A tryptophan on a strand, flanked by arginines and lysines, marks the binding site on the target, a DUF4291 domain-containing protein from Gammaproteobacteria.

Target sequence: MFSYKNNSIKANYTDESIRVYQAYSHSIADSAIKAGTFVSPPFSMTRMTWIKPSFLWMMYRSGWAKKDVGQQRILAVDLTHDGFKEIIQQGTISHFDSKSFDSQKEWKEKVQRSDVVIQWDPERDIFLNKLEQRTIQIGLRNKAVEDYVNHWIFNITDITELANEIHVQMKNNNLDMAKSLLPEERIYLG

Starting minibinder, 88 residues: MLKELFKEIADILYDMADIDEDYFLESFKLIGMIDNLMEGGFDKEAIKKFLKKLEKFIKEIKKESTDKEVRELLKFLEKAFKELKKSV

This is the structural model for those sequences.
């Protein structure tokens, strides 16, 4: 079982890779699909890069790819298992935990110098309502973004049409069909 | 409704955290406070504490940031903050 601070990570994964999601503009998405990775420009190497293995969390954040011009495309980014392990190993949690840190000052200094930040958010159901389970959101910056775009990306797939199809099925009250289209996410073993 | 205002504010804070290295920690802290308020039935003292912290955050951003995307989000955050104050 692959976890961080006693929370299980759920994802869609194969023997070769683990899938995470990002939402971007058409220009960033087109560039990334063409190159097989993110290329700057138009991708920003200086902004925080957030990746998340929960498809429904991505739908919550992006409004099914309809929220705004910066989130019109949904990319499924498949990472090497070694790359994902490296990400988690260097991660610092985004809130103070007295069991992990001696003081708030120590924690804040650690998170400020970390290239990887770990945030736990409520998971979402297909109606985007909160679940009790937590899902991981991972922030990358500096060297972690460089390694991400240059070494850790295995494949990028545009899944905007899938997201739109699921959303249409939900709007038409075709719940069974919508559920059948969801990516299968299970506890990540590594 | 009060619940919808808090959801709107949380959404703006997630957007803030997505784009800016300087503001993601405080944004996540405020989001956590919203989660607690919604689970706890919107306790009046907890709302007061949240409003104080959100106002301080807004003032810091207004003073410090010149980033166009951050300032656009700030406009939405200020509008939602004012509406929340009227509702409580």

Every structure and binding outcome here comes from computation, not experiment.

The tryptophan is W50, and the binder's helix 2 lays F24 and F28 against it. Helix 1 sets Y14 beside the target's W57, while acidic binder residues pair with the target's R47, R61, K67 and K130. Each variant is built on the template, meaning the best design so far.

## Variant 1: D11T, D15G and L25F

The binder's D11 and D15, on helix 1, form salt bridges with target R61 and K67, while L25, on helix 2, rests against target S94, W107 and V111. For these mutations together, the model expects binding to fall sharply. No reliable bound arrangement emerges. Lost charge pairing, a helix-destabilizing glycine or crowding by phenylalanine could each contribute.

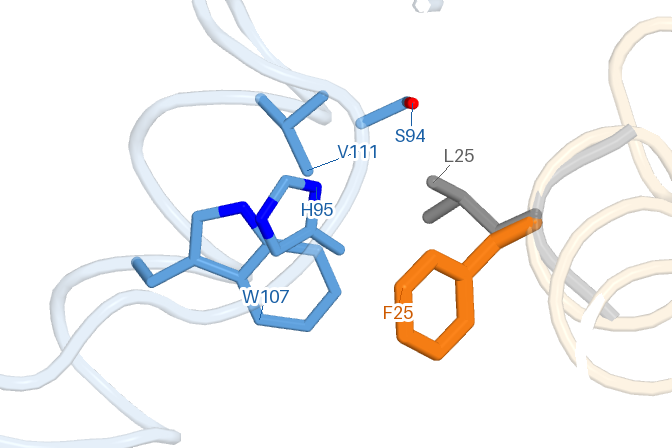
L25F overlaid on the earlier design's pose, with the old side chain gray, the new one orange, and target S94, H95, W107 and V111 blue. In every panel, a dashed line is a polar contact in that particular model; the description keeps to bonds found in a majority of the models.

## Variant 2: D11N and E21K

The binder is altered at D11, partner of target R61 and K67, and at loop residue E21, which grazes target T46, M48 and R141. Its predicted grip loosens. N11 only brushes K67, K21 finds no lasting partner, and salt bridges from binder D15 to K67 and D35 to K130 disappear. Making the binder less negative probably suits this basic site poorly.

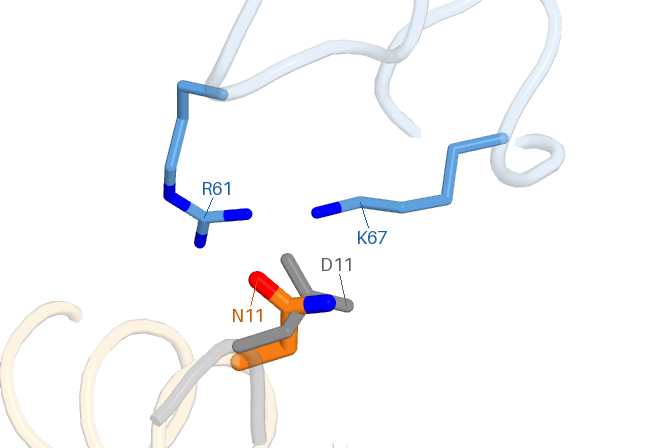
D11N beside target R61 and K67.

## Variant 3: M38E

M38, on the binder's helix 2, only skims target K130. Glutamate here improves predicted affinity, and M38E enters the template. E38 forms a salt bridge with K130, which likely explains the gain: a carboxylate offers lysine an attraction that methionine cannot.

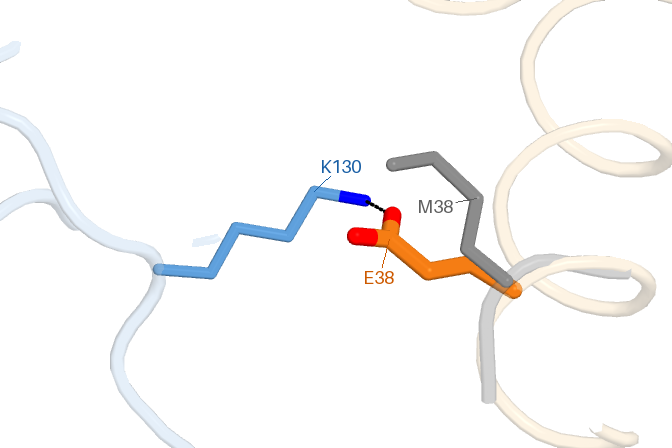
M38E beside target K130.

## Variant 4: A17V

A17, on the binder's helix 1, hydrogen-bonds through its backbone to target W50. In the A17V variant, the modelled hold is about the same, so the template keeps alanine. Valine preserves the bond and adds packing against W50, apparently to little benefit.

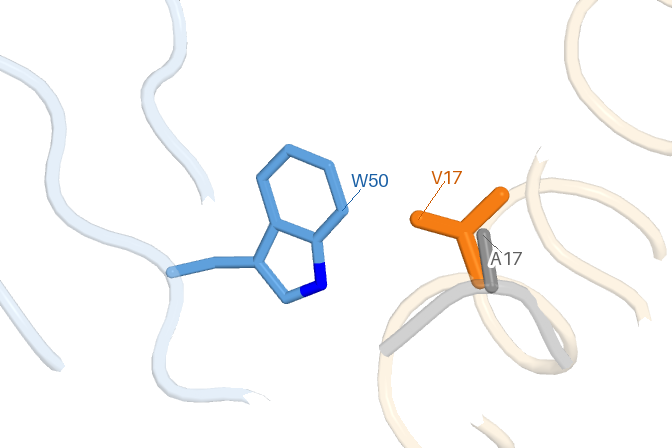
A17V beside target W50.

## Variant 5: F24Y

The binder's F24 nestles among target M48, W50, V117 and R141. With tyrosine, computed affinity roughly matches the template's, and the mutation is not kept. Y24 retains M48 and V117 and hydrogen-bonds to R141, but leaves W50. The gain and loss may cancel.

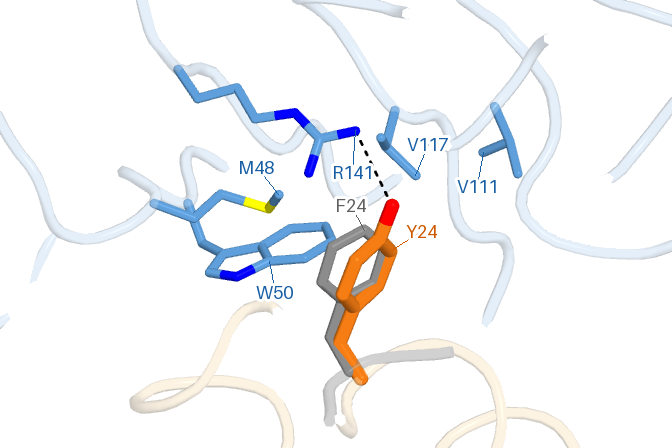
F24Y among target M48, W50, V117 and R141.

## Variant 6: D18Q

D18, on the binder's helix 1, forms a salt bridge with target R61. For D18Q, the model expects binding to fall. The neutral glutamine lies against target W50 instead, which suggests that this packing cannot replace the charge pair.

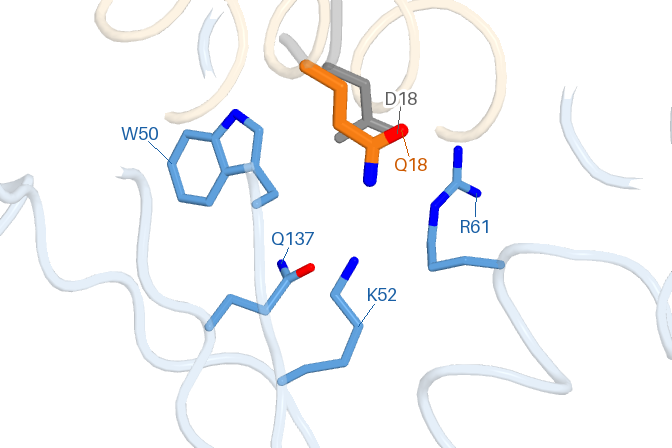
D18Q near target W50, K52 and R61.

## Variant 7: A17Y, F24S and D67N

The binder is altered at A17 and F24, both touching target W50, and at loop residue D67, paired with target R47. Its predicted grip loosens greatly, and the model cannot place it with confidence. Serine strips away a large nonpolar surface, asparagine removes a charge and tyrosine adds bulk, but their effects cannot be separated.

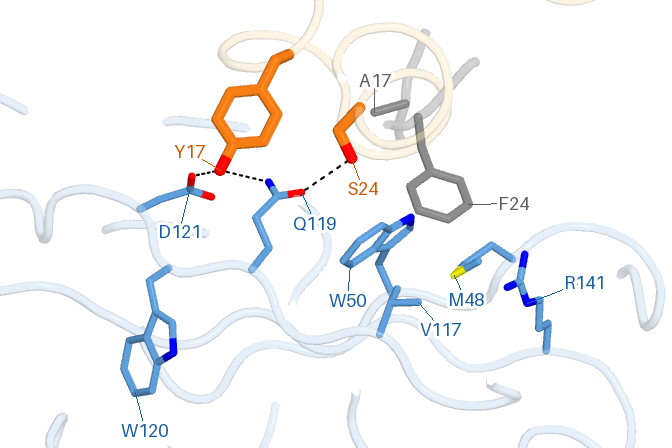
F24S and A17Y with target M48, W50, V117, D121 and R141.

## Variant 8: A17W

Tryptophan replaces the binder's small A17, whose backbone bonds to target W50. In this variant, the modelled hold is weaker. The binder docks differently, with W17 against target H95 and hydrogen-bonded to Q119 and the S94 backbone. The large ring probably does not fit the original arrangement, so these new contacts come at a cost.

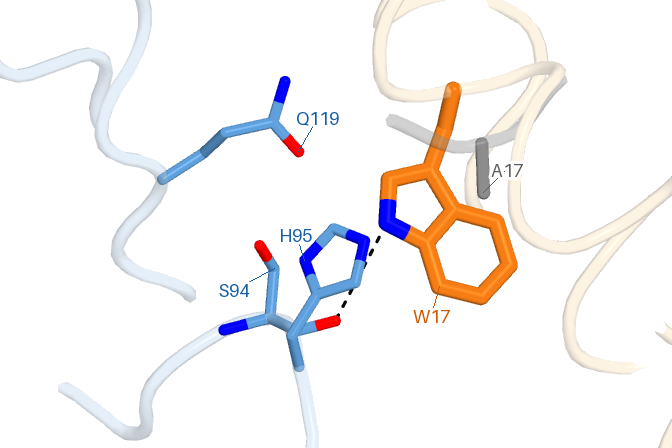
A17W near target S94, H95 and Q119, with the old binder overlaid on the new pose.

## Variant 9: F24Y and F28Y

Both binder phenylalanines lean on target W50, and F28 also reaches target Q119. With tyrosine at both positions, computed affinity drops below the template's. Y28 keeps its partners, while Y24 touches target M48 and V117 without the R141 hydrogen bond seen earlier. Since F24Y alone is neutral, F28Y or the combination is the likely cause.

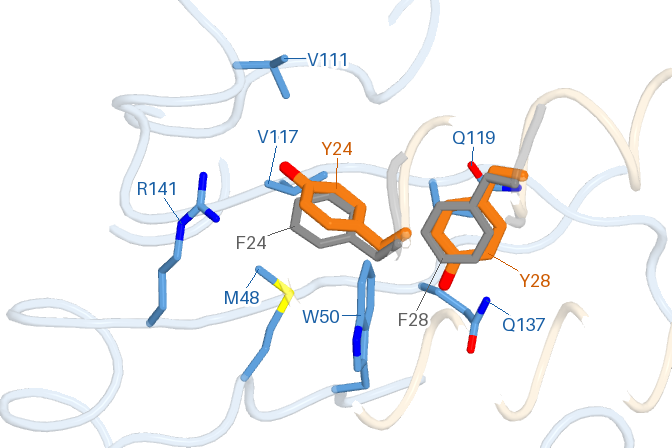
F24Y and F28Y with target M48, W50, V117 and Q119.

## Variant 10: E21K, L25Q and D35H

In the current template, E21 touches target M48 and pairs with R141. On helix 2, L25 meets target S94, W107 and V111, and D35 pairs with target K130. For these mutations, the model expects binding to fall steeply. K21 has no stable contact, Q25 keeps only V111, and H35 lies against target P122. Lost salt bridges and poorer hydrophobic packing plausibly add up.

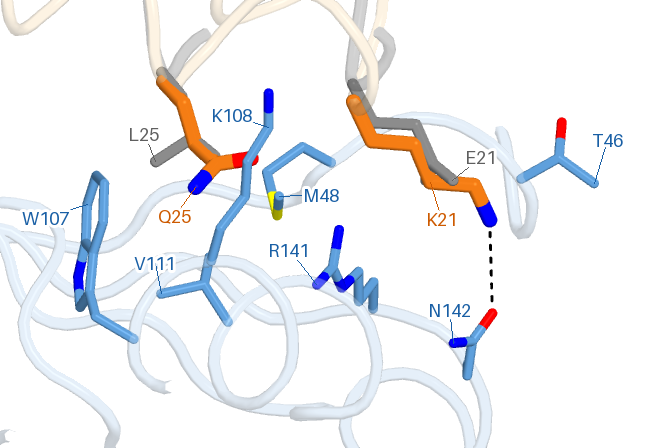
L25Q and E21K with target M48, W107, V111 and R141.

## Variant 11: A10E and F24M

The binder is altered at A10, a helix 1 residue with no lasting contact, and at F24, which sits among target M48, W50, V117 and R141. Its predicted grip tightens, and both mutations join the template.

E10 forms salt bridges with target R124 and K130, while M24 keeps M48, W50 and V117. Elsewhere, binder Y14 gains target Y60, F28 gains S94 and D35 gains R134, though A17 loses its bond to W50. The added charge is an appealing explanation, but flexible methionine may also fit better.

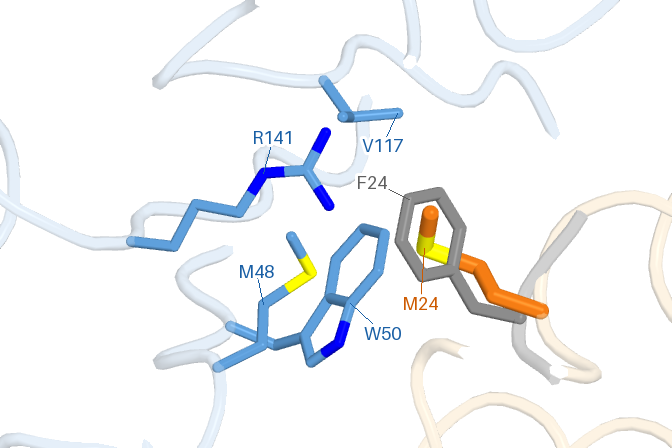
F24M among target M48, W50, V117 and R141.

## Variant 12: D18E, D35E and L73I

The binder's D18 pairs with target R61, and its D35 with target K130 and R134. Its L73, on helix 4, makes no persistent contact. Together these mutations improve predicted affinity, and all are carried forward.

E18 keeps R61 and adds packing on target W50. E35 keeps R134, gives up K130 and touches target P122, although it approaches the like-charged D121. I73 stays out of contact, while binder I19 and D67 engage target R47. The longer acids may reach better, but no single mutation can take the credit.

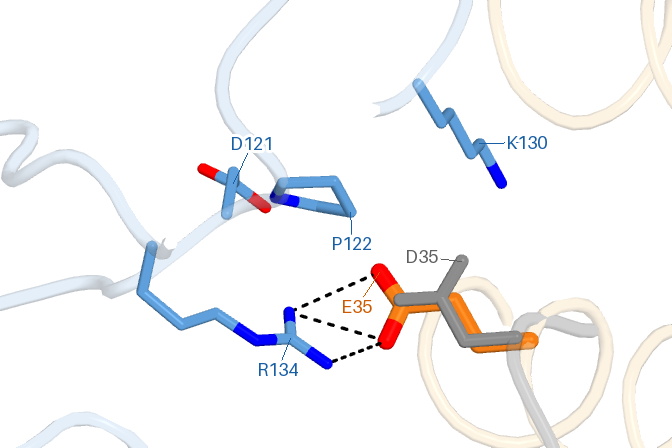
D35E near target D121, P122, K130 and R134.

## Variant 13: E69D

E69, on the binder's helix 4, forms a salt bridge with target R47. In the E69D variant, the modelled hold is essentially unchanged, and the template keeps E69. Aspartate makes the same bridge, so length seems to matter little here.

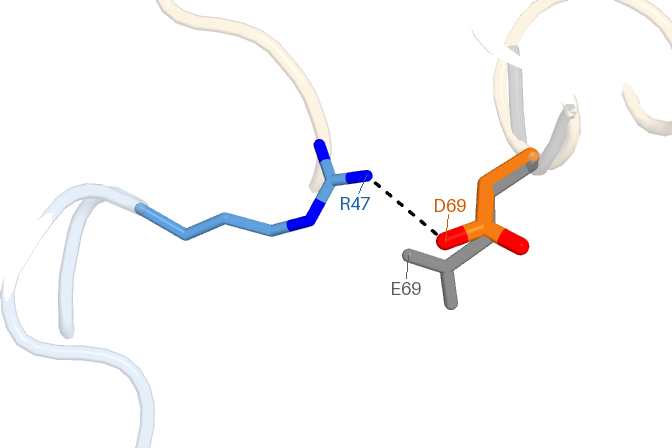
E69D beside target R47.

## Variant 14: D11S

The binder's D11 still pairs with target R61 and K67. With serine, computed affinity is about level with the template's, and D11 stays. S11 hydrogen-bonds to K67, and binder E18 gains a salt bridge with target K52, which may offset the missing charge.

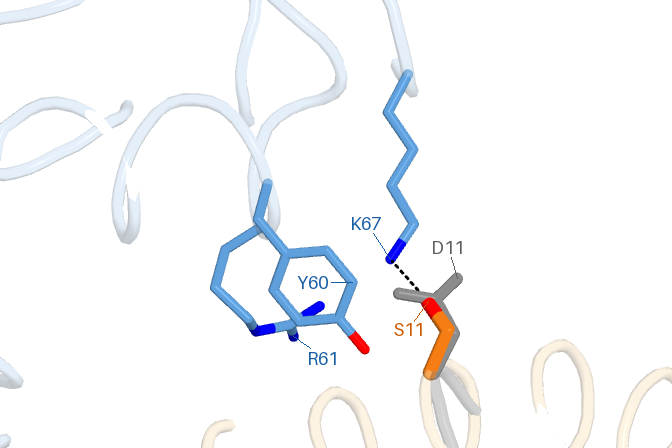
D11S near target Y60, R61 and K67.

## Variant 15: D11N, M24E and E35D

On the binder, D11 pairs with target R61 and K67, M24 covers target M48, W50 and V117, and E35 meets target P122 and R134. For this combination, the model expects binding to fall a long way. N11 hydrogen-bonds to K67, and D35 switches to target K130. E24 keeps V117 and pairs with target R141, but abandons M48 and W50. Placing a charge in that nonpolar patch is a plausible cost, though it is not tested alone.

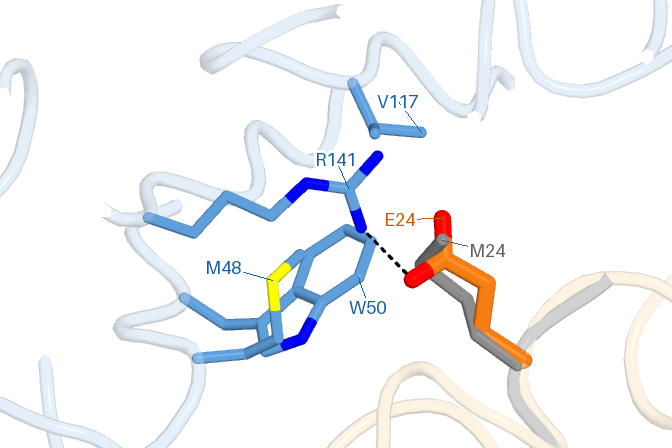
M24E among target M48, W50, V117 and R141.

## Variant 16: A17L

The binder is altered at A17, now only in glancing contact with target W50. Its predicted grip stays much as it was, and alanine remains. L17 presses against target W50 and Q119, but binder F28 loses W50, so the leucine may simply trade one contact for another.

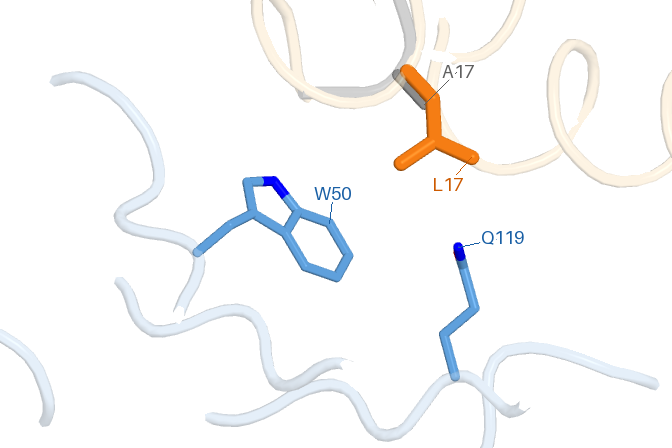
A17L beside target W50 and Q119.

## Variant 17: Y14N, F28V and E69R

The binder's Y14 lies against target W57, Y60 and R61 and hydrogen-bonds to D121. Its F28 covers target W50, S94 and Q119, and its E69 pairs with target R47. These mutations greatly weaken predicted affinity. N14 retains only R61, V28 shifts to target H95, and R69 brings positive charge up to R47, which also loses its bonds to binder I19 and D67. Lost aromatic packing and charge repulsion probably both contribute.

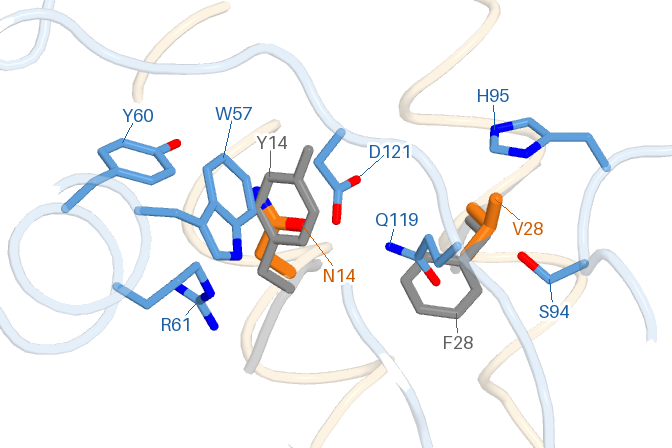
Y14N and F28V with target W57, Y60, R61, H95, Q119 and D121.

## Variant 18: A17Y and E18W

The binder's A17 grazes target W50, while E18 rests on that ring and pairs with target R61. In this variant, the modelled hold is far weaker. Y17 meets W50 and hydrogen-bonds to target D121, and W18 lies against target K52 and R61. However, the charge pair at position 18 is gone, as are the salt bridges of binder D11. The bulky rings likely disrupt the charge network around R61.

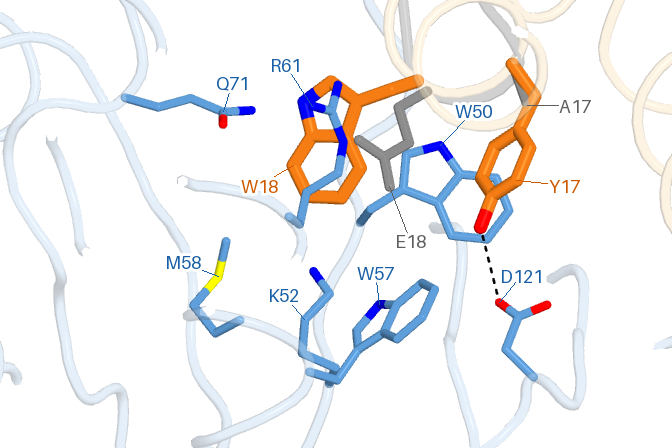
E18W and A17Y with target W50, K52, R61 and D121.

## What the predictions favor

The best design is variant 12, which carries A10E, D18E, F24M, D35E, M38E and L73I. It is predicted to bind far better than the start, and its interface is modelled with confidence.

Final sequence: MLKELFKEIEDILYDMAEIDEDYMLESFKLIGMIENLEEGGFDKEAIKKFLKKLEKFIKEIKKESTDKEVREILKFLEKAFKELKKSV

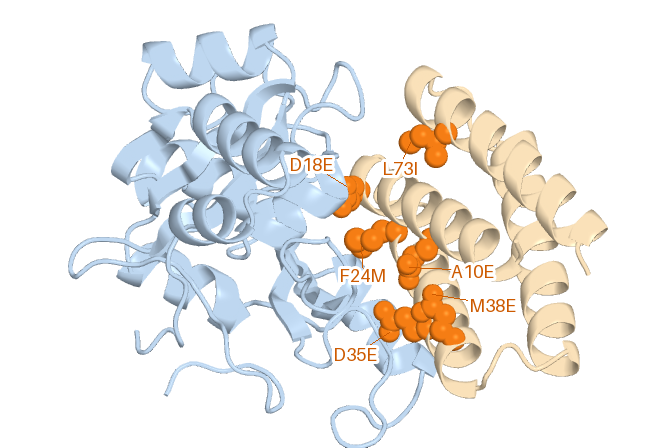
The final complex, with the target pale blue, the binder pale orange and side chains that differ from the start as orange spheres.

The predictions favor a nonpolar center ringed by acids. In the center, the binder has an aromatic Y14 against target W57, Y60 and R61, a hydrophobic M24 on target M48, W50 and V117, L25 on target W107 and V111, and F28 on target W50 and Q119. Binder position 17 accepts alanine, valine or leucine.

Around the rim, the favored design offers E10 and E38 to target K130, D11 and D15 to R61 and K67, E18 to R61, E21 to R141, E35 to R134, and D67 and E69 to R47. Single mutations support the acids at 18 and 38 most directly, whereas position 11 tolerates serine and position 69 takes either acid.

The predictions disfavor tryptophan at 17, neutral glutamine at 18 and tyrosines at both 24 and 28. On the less certain evidence of combined mutations, they also argue against shrinking the central side chains or making them polar, placing bulky rings at both 17 and 18, and facing the target's arginines with positive charge at 21 or 69.